# A nanobody against the Tyr91 face of a GTP cyclohydrolase

## The target surface and the starting binder

The most distinctive feature of this site is a tyrosine on a strand, with leucines around it and acidic residues close by. It belongs to GTP cyclohydrolase from Lactobacillaceae, in a sequence that may be only one domain of the protein. The binder is a nanobody, changed by a few residues at a time. Every structure and every effect on binding described here was computed; none has been tested at the bench.

Target sequence: MFESNHARYASYGTVAALPGEMIDAVWQIIDDDLQGLFPLANLLTFKLHNNQGQTTFEYVQTDDDQEVTLRAGFDTQFGYTPELPATVLAYDDGDSQIILLPSETAEH

Starting binder sequence: QVQLVESGGGLVQAGGSLRLSCAASGSIINPLKMGWYRQAPGKQRELVAAIHMGGRIKYADSVKGRFTLSRDNAKNTVYLQMNSLKPEDTAVYYCNVILAGTYWGQGTQVTVSS

The predicted pose of the binder on its target:
Amino acid sequence: MFESNHARYASYGTVAALPGEMIDAVWQIIDDDLQGLFPLANLLTFKLHNNQGQTTFEYVQTDDDQEVTLRAGFDTQFGYTPELPATVLAYDDGDSQIILLPSETAEH
Amino acid sequence: QVQLVESGGGLVQAGGSLRLSCAASGSIINPLKMGWYRQAPGKQRELVAAIHMGGRIKYADSVKGRFTLSRDNAKNTVYLQMNSLKPEDTAVYYCNVILAGTYWGQGTQVTVSS
């Protein structure tokens, strides 16, 4: 999952909500920090946190019972603003990969 | 919350057919994935068939040509038509739906006897 030789996209909502450098950072975390440590699922969840005015991405992994099995924080030098989405998702269908917002694949 | 209602499992002789259904209740839009996994005793859960956002359907190699996944868009229901069943298809079959979270059904037993 998430092999970098597959096509990669960002949703319209993601492009509107995140600077391109933050979108690139999500891909870099997947490629450089997560890949090869353990099998990646179809859906990856990243939470954005205010870390003293800078943005930290937190990767959160859950099991089938929704219990957290891993949290990993990735500090950045990108400025944090309250308008940033609290969560971004990465989804891989096996051939194409997309970063999107939770609201773009909503339940009720 | 999304609730998944599964049906259609049972006991069947080799060469027979079964049709599994999974209805996703609630109001859902643009699901990333709807499909089926299975788990046989002592084995890891494996993908059987899934339909992804955009309509792309994927099958496990072991079921291609025998199983057909379909979706009723109006009802957010997926069906798995299982033909030419083999004893190796014996497993618990789980419905799986992905939105901003991952949801699983309770599982339905399929047993294929020789």
């Amino acid at each position: 999952m998430f092999e970098s030789n597959h096509a990669r996209y960002a949703s319209y909502g993601t492009v509107a909500a995140l600077p391109g450098e933050m979108i690139d950072a999500v891909w870099q975390i997947i490629d450089d920090d997560l890949q090869g440590l353990f099998p990646l699922a179809n859906l990856l969840t990243f939470k954005l946190h205010n870390n003293q005015g800078q943005t930290t991405f937190e990767y959160v992994q859950t099991d089938d019972d929704q219990e957290v099995t891993l949290r990993a924080g990735f500090d950045t030098q990108f400025g944090y603003t309250p308008e940033l989405p609290a969560t971004v998702l990465a989804y891989d269908d096996g051939d194409s990969q997309i970063i999107l917002l939770p609201s773009e694949t909503a339940e009720h | 919350q999304v609730q998944l209602v599964e049906s259609g499992g049972g006991l069947v002789q080799a060469g027979g057919s079964l049709r599994l259904s999974c209805a996703a209740s609630g109001s859902i839009i643009n699901p990333l994935k709807m499909g089926w996994y299975r788990q046989a005793p002592g084995k890891q859960r494996e993908l059987v068939a899934a339909i992804h956002m955009g309509g792309r359907i994927k099958y496990a190699d072991s079921v291609k040509g025998r199983f057909t996944l379909s979706r009723d868009n109006a009802k957010n229901t997926v069906y798995l038509q299982m033909n030419s069943l083999k004893p190796e298809d014996t497993a618990v079959y789980y419905c799986n739906v992905i939105l901003a979270g991952t949801y699983w059904g309770q599982g339905t037993q399929v047993t294929v006897s020789s």

Residues are numbered sequentially along each chain. The tyrosine is the target's Tyr91. In the starting model, the binder's Leu32 and Ile98 packed against it and His52 hydrogen-bonded to it. To one side, binder Arg56 and Lys58 formed salt bridges with target Asp95, while Arg45 paired with Asp64. To the other, the first binding loop (CDR1) and the third (CDR3) ran along target residues 102 to 108, largely through backbone hydrogen bonds.

## CDR1 and the strand at Ala106

The first variant combined p.Ile28Pro, p.Lys33Arg and p.Ala100Met. In the parent sequence, Ile28 lay lightly against target Ala106, Lys33 hydrogen-bonded to Asn42, and Ala100 sat against Pro102 while pairing backbone to backbone with Thr105. For the target, the trio was predicted to be strongly unfavorable, and the parent was kept. The model gave no reliable placement from which to read new contacts. Methionine's extra bulk at 100 may have crowded the surface, but the replacements cannot be separated.

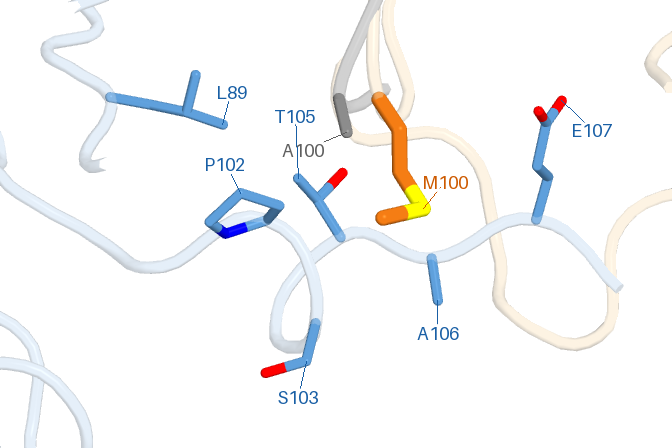
Close-up of p.Ala100Met laid onto the earlier design's pose, with the old side chain gray, the new one orange and target residues including Pro102, Thr105 and Glu107 blue. In every panel, a dashed line is a polar contact in that particular model; the text goes by what most predictions agree on, which may be fewer bonds.

The next variant carried p.Lys33Gln, p.His52Leu and p.Thr102Glu. Lys33 had bonded to target Asn42, His52 had hydrogen-bonded to Tyr91 and packed against Asp93, and Thr102 had used its backbone to bond to Gln66. Think of the set as a neutral edit for predicted binding; the parent stayed in place. Gln33 now bonded to Tyr91, Leu52 kept only the packing on Asp93, and Glu102 kept the backbone bond. Contacts made by Val2, Ile29 and Ala100 were lost. Gln33's new bond may have offset the one lost with His52.

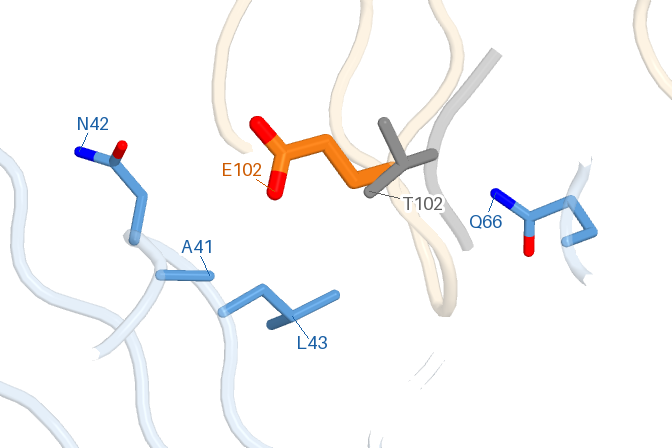
Close-up of p.Thr102Glu near target residues Asn42, Leu43 and Gln66.

The variant p.Ile29Tyr changed a single CDR1 residue whose backbone paired with the backbone of target Ala106. Against the parent sequence, the predicted advantage went to the variant, by a plain margin, and Tyr29 was carried forward. The backbone pairing survived, and the new side chain packed against Glu104. The likely reason is size: tyrosine reached a part of the target that isoleucine had not touched.

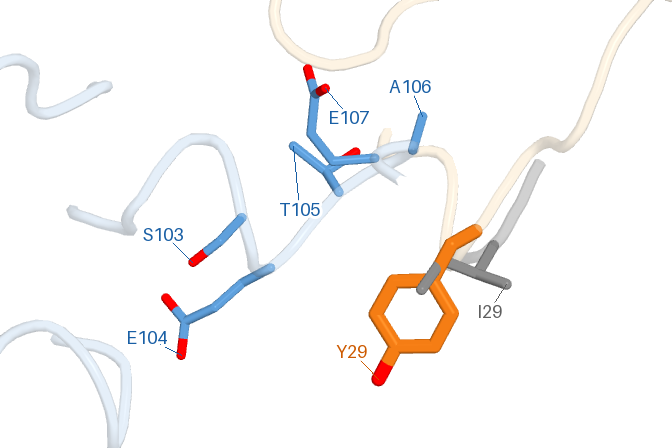
Close-up of p.Ile29Tyr near target residues Glu104, Thr105 and Ala106.

## CDR3 over Leu43 and Leu89

The variant p.Gly101His put an imidazole where there had been no side chain; Gly101 had only grazed target Leu43. In this model, the replacement appeared to leave the binder worse at binding the target, and it was dropped. The new contacts could not be read with confidence. The added bulk may have been poorly accommodated in this sequence.

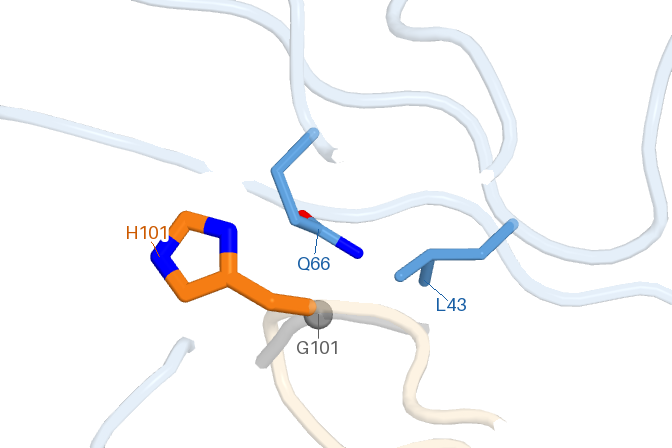
Close-up of p.Gly101His laid onto the earlier design's pose, near target residues Leu43 and Gln66.

Next came p.Leu32Ile, p.Lys33Met and p.Leu99Lys together. Leu32 had packed against target Tyr91, Leu100 and Thr105; Lys33 had bonded to Asn42; Leu99 had rested lightly on Leu43, Leu89, Thr105 and Ala106. Under this set, the predicted affinity moved sharply downward, and the parent was retained. No dependable pose emerged. A lysine charge at 99 would suit that mostly apolar patch poorly, though any of the three could have contributed.

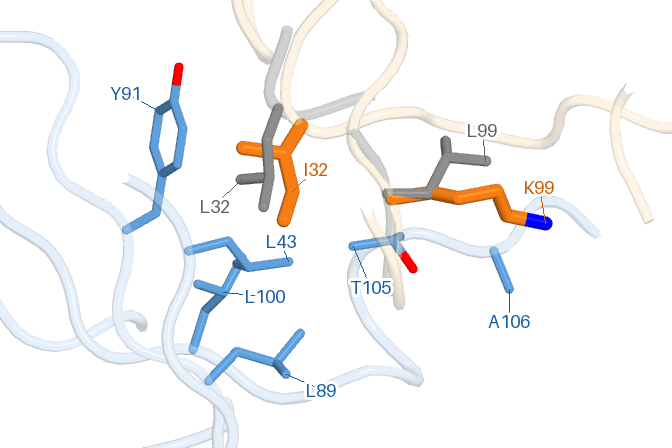
Close-up of p.Leu32Ile and p.Leu99Lys near target residues Leu43, Leu89, Tyr91 and Leu100.

Another variant joined p.Arg56Asn, p.Ile98Leu and p.Ala100Leu. Arg56 had formed salt bridges with target Asp93 and Asp95, Ile98 had packed on Asn42, Leu43 and Tyr91, and Ala100 on Pro102. The target: unfavorable, by prediction, and none of the three was kept. The modelled interface was too uncertain to interpret. Asparagine has no charge with which to answer the two aspartates, which may be part of the cause.

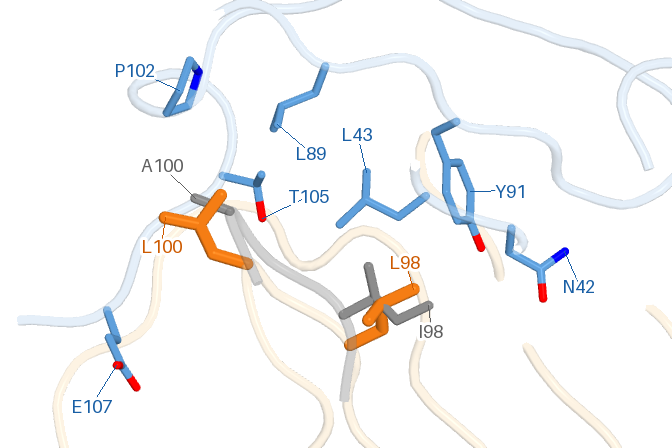
Close-up of p.Ala100Leu and p.Ile98Leu near target residues Leu43, Tyr91, Pro102 and Thr105.

## Positions 52, 32 and 99 around Tyr91

The variant p.His52Phe replaced the side chain that hydrogen-bonded to target Tyr91 and packed on Asp93. Think of it as a large predicted downgrade to binding in this parent, which was left unchanged. Its contacts could not be assigned reliably. Phenylalanine cannot make that hydrogen bond, and no other binder side chain was making one to Tyr91.

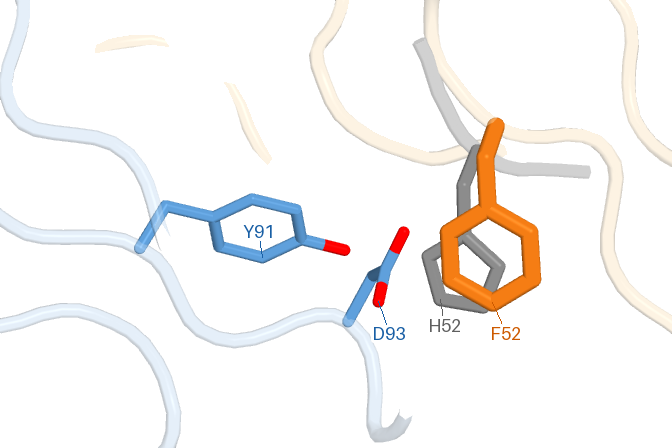
Close-up of p.His52Phe near target residues Tyr91 and Asp93.

Attention then moved to Leu32, which packed on target Tyr91, Leu100 and Thr105, with p.Leu32Tyr. Set against the parent sequence, the predicted advantage lay heavily with the parent, so leucine remained. The model offered no trustworthy view of the new side chain. A poor fit is the simplest inference, since tyrosine is larger than leucine and differently shaped.

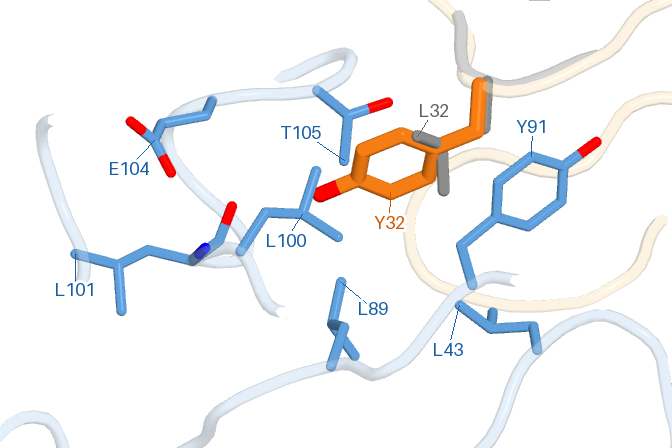
Close-up of p.Leu32Tyr laid onto the earlier design's pose, near target residues Tyr91, Leu100 and Thr105.

The variant p.Leu32Gln tried a polar side chain in the same place, against the same target residues. In this model, it appeared to leave the binder much worse at binding the target, and leucine was retained. Again the pose was not dependable. Glutamine's amide probably paid a price for sitting beside Leu100 and the ring of Tyr91.

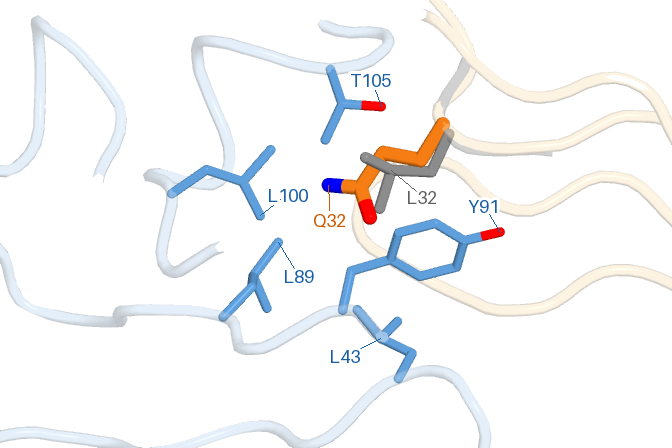
Close-up of p.Leu32Gln laid onto the earlier design's pose, near target residues Leu43, Tyr91 and Leu100.

A triple variant brought p.Tyr29His, p.Ile98Leu and p.Leu99Asp. Tyr29 had packed on target Glu104 and paired with the backbone of Ala106; Ile98 had covered Asn42, Leu43 and Tyr91; Leu99 had lightly touched Leu43, Leu89, Thr105 and Ala106. Under these replacements, the predicted affinity moved far downward, and all were discarded. No contacts could be read with confidence. A negative charge at 99, next to leucines and an alanine, is a plausible contributor, but it was not isolated.

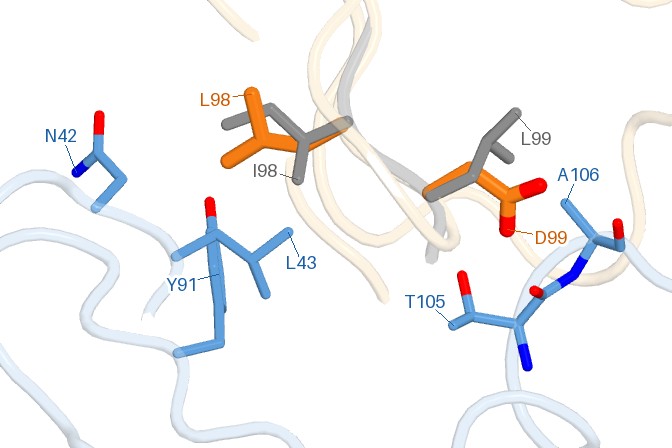
Close-up of p.Ile98Leu and p.Leu99Asp laid onto the earlier design's pose, near target residues Leu43, Tyr91 and Ala106.

The variant p.Leu99Ile tested that position alone, exchanging one apolar side chain for another over the same light contacts. For the target, the prediction was strongly unfavorable, and Leu99 stayed. The pose was unreliable, and such slight contacts do not explain so large an effect. Because polarity hardly changed, side-chain shape may matter here.

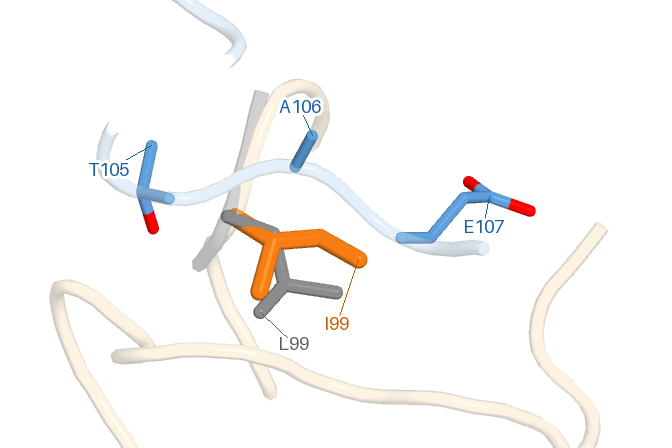
Close-up of p.Leu99Ile near target residues Thr105, Ala106 and Glu107.

The variant p.Leu32Phe returned to the packing against target Tyr91, Leu100 and Thr105, this time with an apolar ring. Think of it as a severe downgrade to predicted binding; the parent kept its leucine. The new ring could not be placed with confidence. Phenylalanine is apolar, so its larger, flatter shape is the likelier problem.

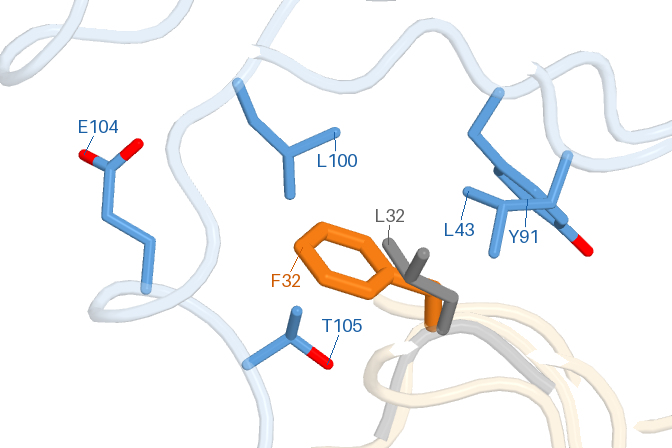
Close-up of p.Leu32Phe laid onto the earlier design's pose, near target residues Tyr91, Leu100 and Thr105.

The variant p.Leu32Ile isolated a replacement seen earlier only in company, at the same contacts. Compared with the parent sequence, the predicted advantage was strongly the parent's, and leucine was kept. Once more no firm pose was available. Isoleucine matches leucine in size and polarity and differs in branching, which suggests that the site is sensitive to shape.

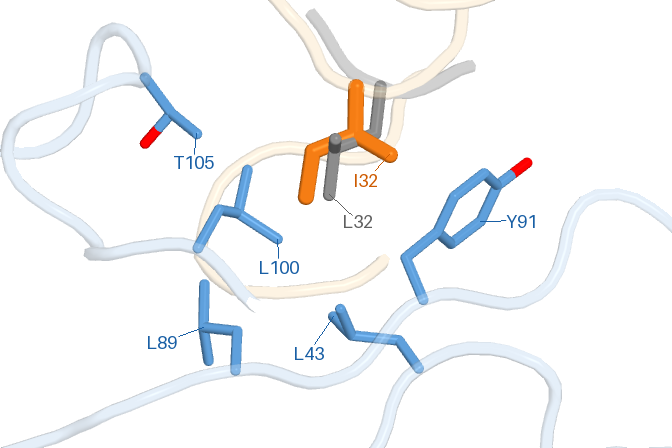
Close-up of p.Leu32Ile near target residues Leu43, Tyr91, Leu100 and Thr105.

## The loop edges, from Asp95 to His108

The next variant combined p.Pro31His, p.Arg56Tyr and p.Ala100Arg. Pro31 had grazed target Thr105, Arg56 had bridged to Asp93 and Asp95, and Ala100 had packed on Pro102. In this model, the set appeared to leave the binder much worse at binding the target, and it was not adopted. The contacts could not be resolved. Tyrosine cannot replace arginine's positive charge beside two aspartates, but the other changes may have contributed.

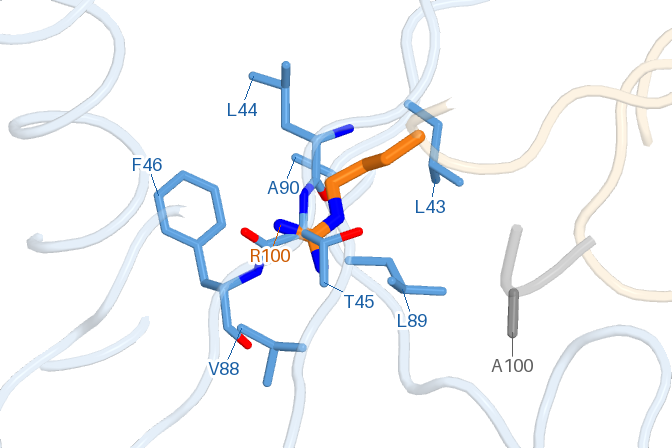
Close-up of p.Ala100Arg laid onto the earlier design's pose, near target residues Leu43, Phe46, Val88 and Leu89.

Then came p.Ser27Asn, p.Lys33Gln and p.Gly101His. Ser27 had packed on target His108, Lys33 had bonded to Asn42, and Gly101 had skimmed Leu43. Under this combination, the predicted affinity moved strongly upward, and all three replacements were carried forward. Asn27 still packed on His108, Gln33 bonded to both Asn42 and Tyr91 while packing on the latter, and His101 packed on Gln66. In exchange, Ile98 lost its packing on Asn42 and Tyr91, and Thr102 its backbone bond to Gln66. Gln33's added polar contact may have helped, but the gain belongs to the set; p.Gly101His alone had been predicted worse.

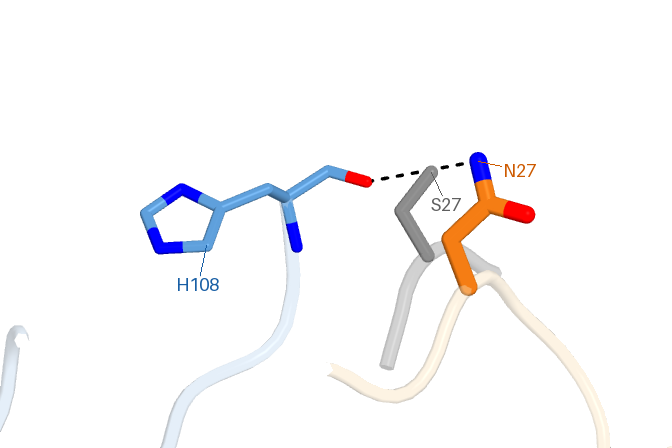
Close-up of p.Ser27Asn near target residue His108.

The variant p.His52Phe was tried again in the new parent, where His52 still bonded to target Tyr91 and packed on Asp93. For the target, it was predicted to have no clear effect, and histidine stayed. Phe52 kept the packing but not the bond. Ile98 regained contact with Tyr91, while Leu32 lost its backbone bond to that residue and Gln33 its packing there. With Gln33 now available to bond to Tyr91, His52 may have been less critical.

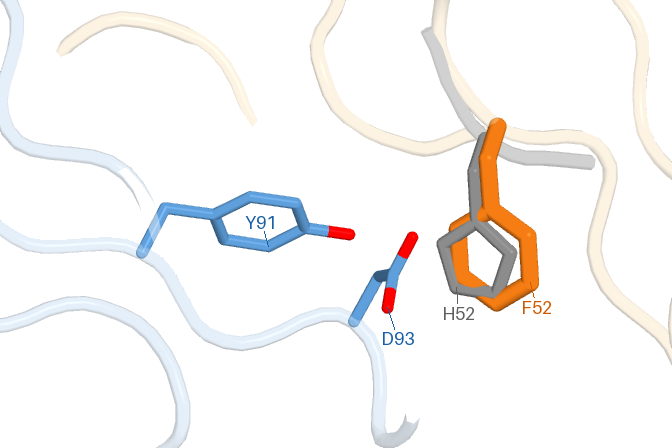
Close-up of p.His52Phe near target residues Tyr91 and Asp93.

The variant p.Pro31Gly altered the CDR1 residue that grazed target Thr105. Think of it as a large predicted downgrade to binding; proline was kept. No reliable pose was found, and the slight contact does not account for the size of the loss. Glycine is far more flexible than proline, so the loop may have lost a useful shape.

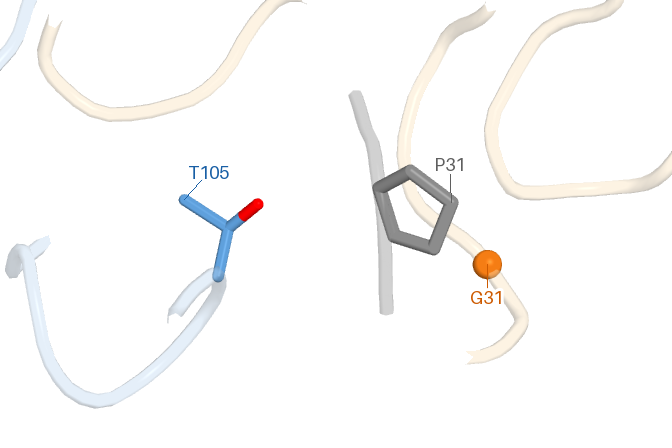
Close-up of p.Pro31Gly laid onto the earlier design's pose, near target residue Thr105.

Another variant combined p.Asn27Tyr, p.Ile98Val and p.Thr102Gln. Asn27 had packed on target His108, Ile98 on Leu43, and Thr102 had lightly touched Leu43 and Gln66. Against the parent sequence, the predicted advantage was plainly the variant's, and all three were adopted. Tyr27 kept its packing and added a backbone pairing with His108; Val98 touched Leu43 and Tyr91; Gln102 bonded to Asn42, packed on Leu43 and made a backbone bond to Gln66. Elsewhere, Leu99 packed on Glu107 and His101 bonded to it. Glutamine's longer, polar side chain may explain the bond to Asn42, but the gain cannot be divided among the three.

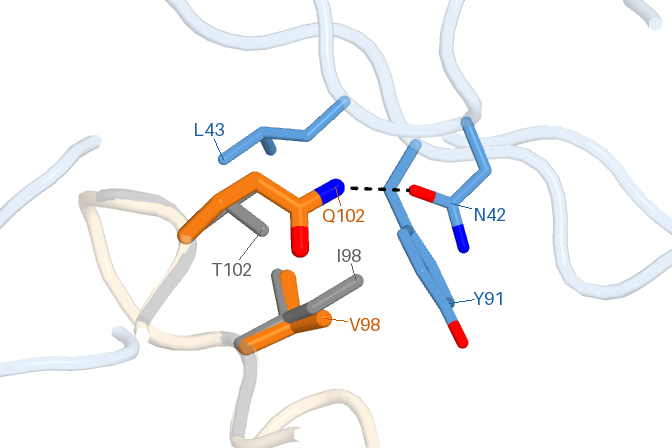
Close-up of p.Ile98Val and p.Thr102Gln near target residues Asn42, Leu43 and Tyr91.

This last variant was the best design overall, predicted to bind far better than the starting binder. It differed from the start by Tyr27, Tyr29, Gln33, Val98, His101 and Gln102.

Best binder sequence: QVQLVESGGGLVQAGGSLRLSCAASGYIYNPLQMGWYRQAPGKQRELVAAIHMGGRIKYADSVKGRFTLSRDNAKNTVYLQMNSLKPEDTAVYYCNVVLAHQYWGQGTQVTVSS

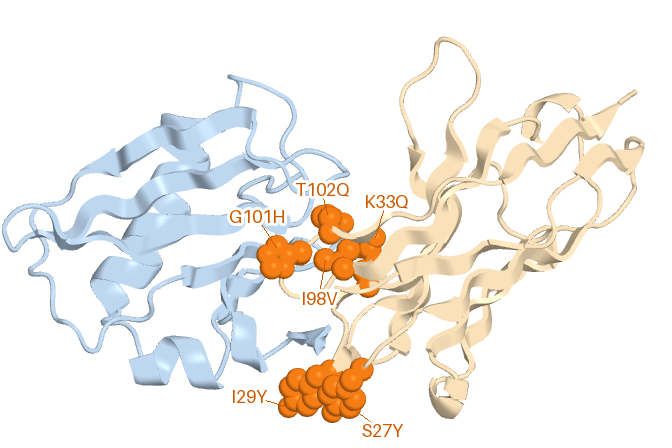
The whole final complex, with the target pale blue, the binder pale orange and the side chains that differ from the start shown as orange spheres.

## What this target wants from a binder

The predictions favor a leucine at binder position 32, facing target Tyr91, Leu100 and Thr105. Isoleucine, phenylalanine, tyrosine and glutamine each did much worse there alone, so being apolar was not enough. Leucine was also favored at 99, where isoleucine alone was costly and charged residues appeared only in failing sets. Proline at 31 was preferred to glycine.

Around Tyr91 and Asn42, the predictions favor polar side chains that can hydrogen-bond. Gln33 appeared in one neutral set and one much-improved set, and Gln102 in another improved set. His52 looked important in the earlier parent but replaceable by phenylalanine once Gln33 was present.

Beside Asp93 and Asp95, a positive charge is the sensible choice. Arg56 was lost only in failing sets, so its own contribution remains unproven; Lys58, and Arg45 opposite Asp64, were never varied. Along residues 104 to 108, Tyr29 was favored on its own, and Tyr27 as part of a set.

The predictions advise against bulk at 100, where methionine, leucine and arginine all accompanied losses, though never alone. His101 deserves caution: it was unfavorable by itself in one parent and part of a large gain in company, so its value seems to depend on its neighbors.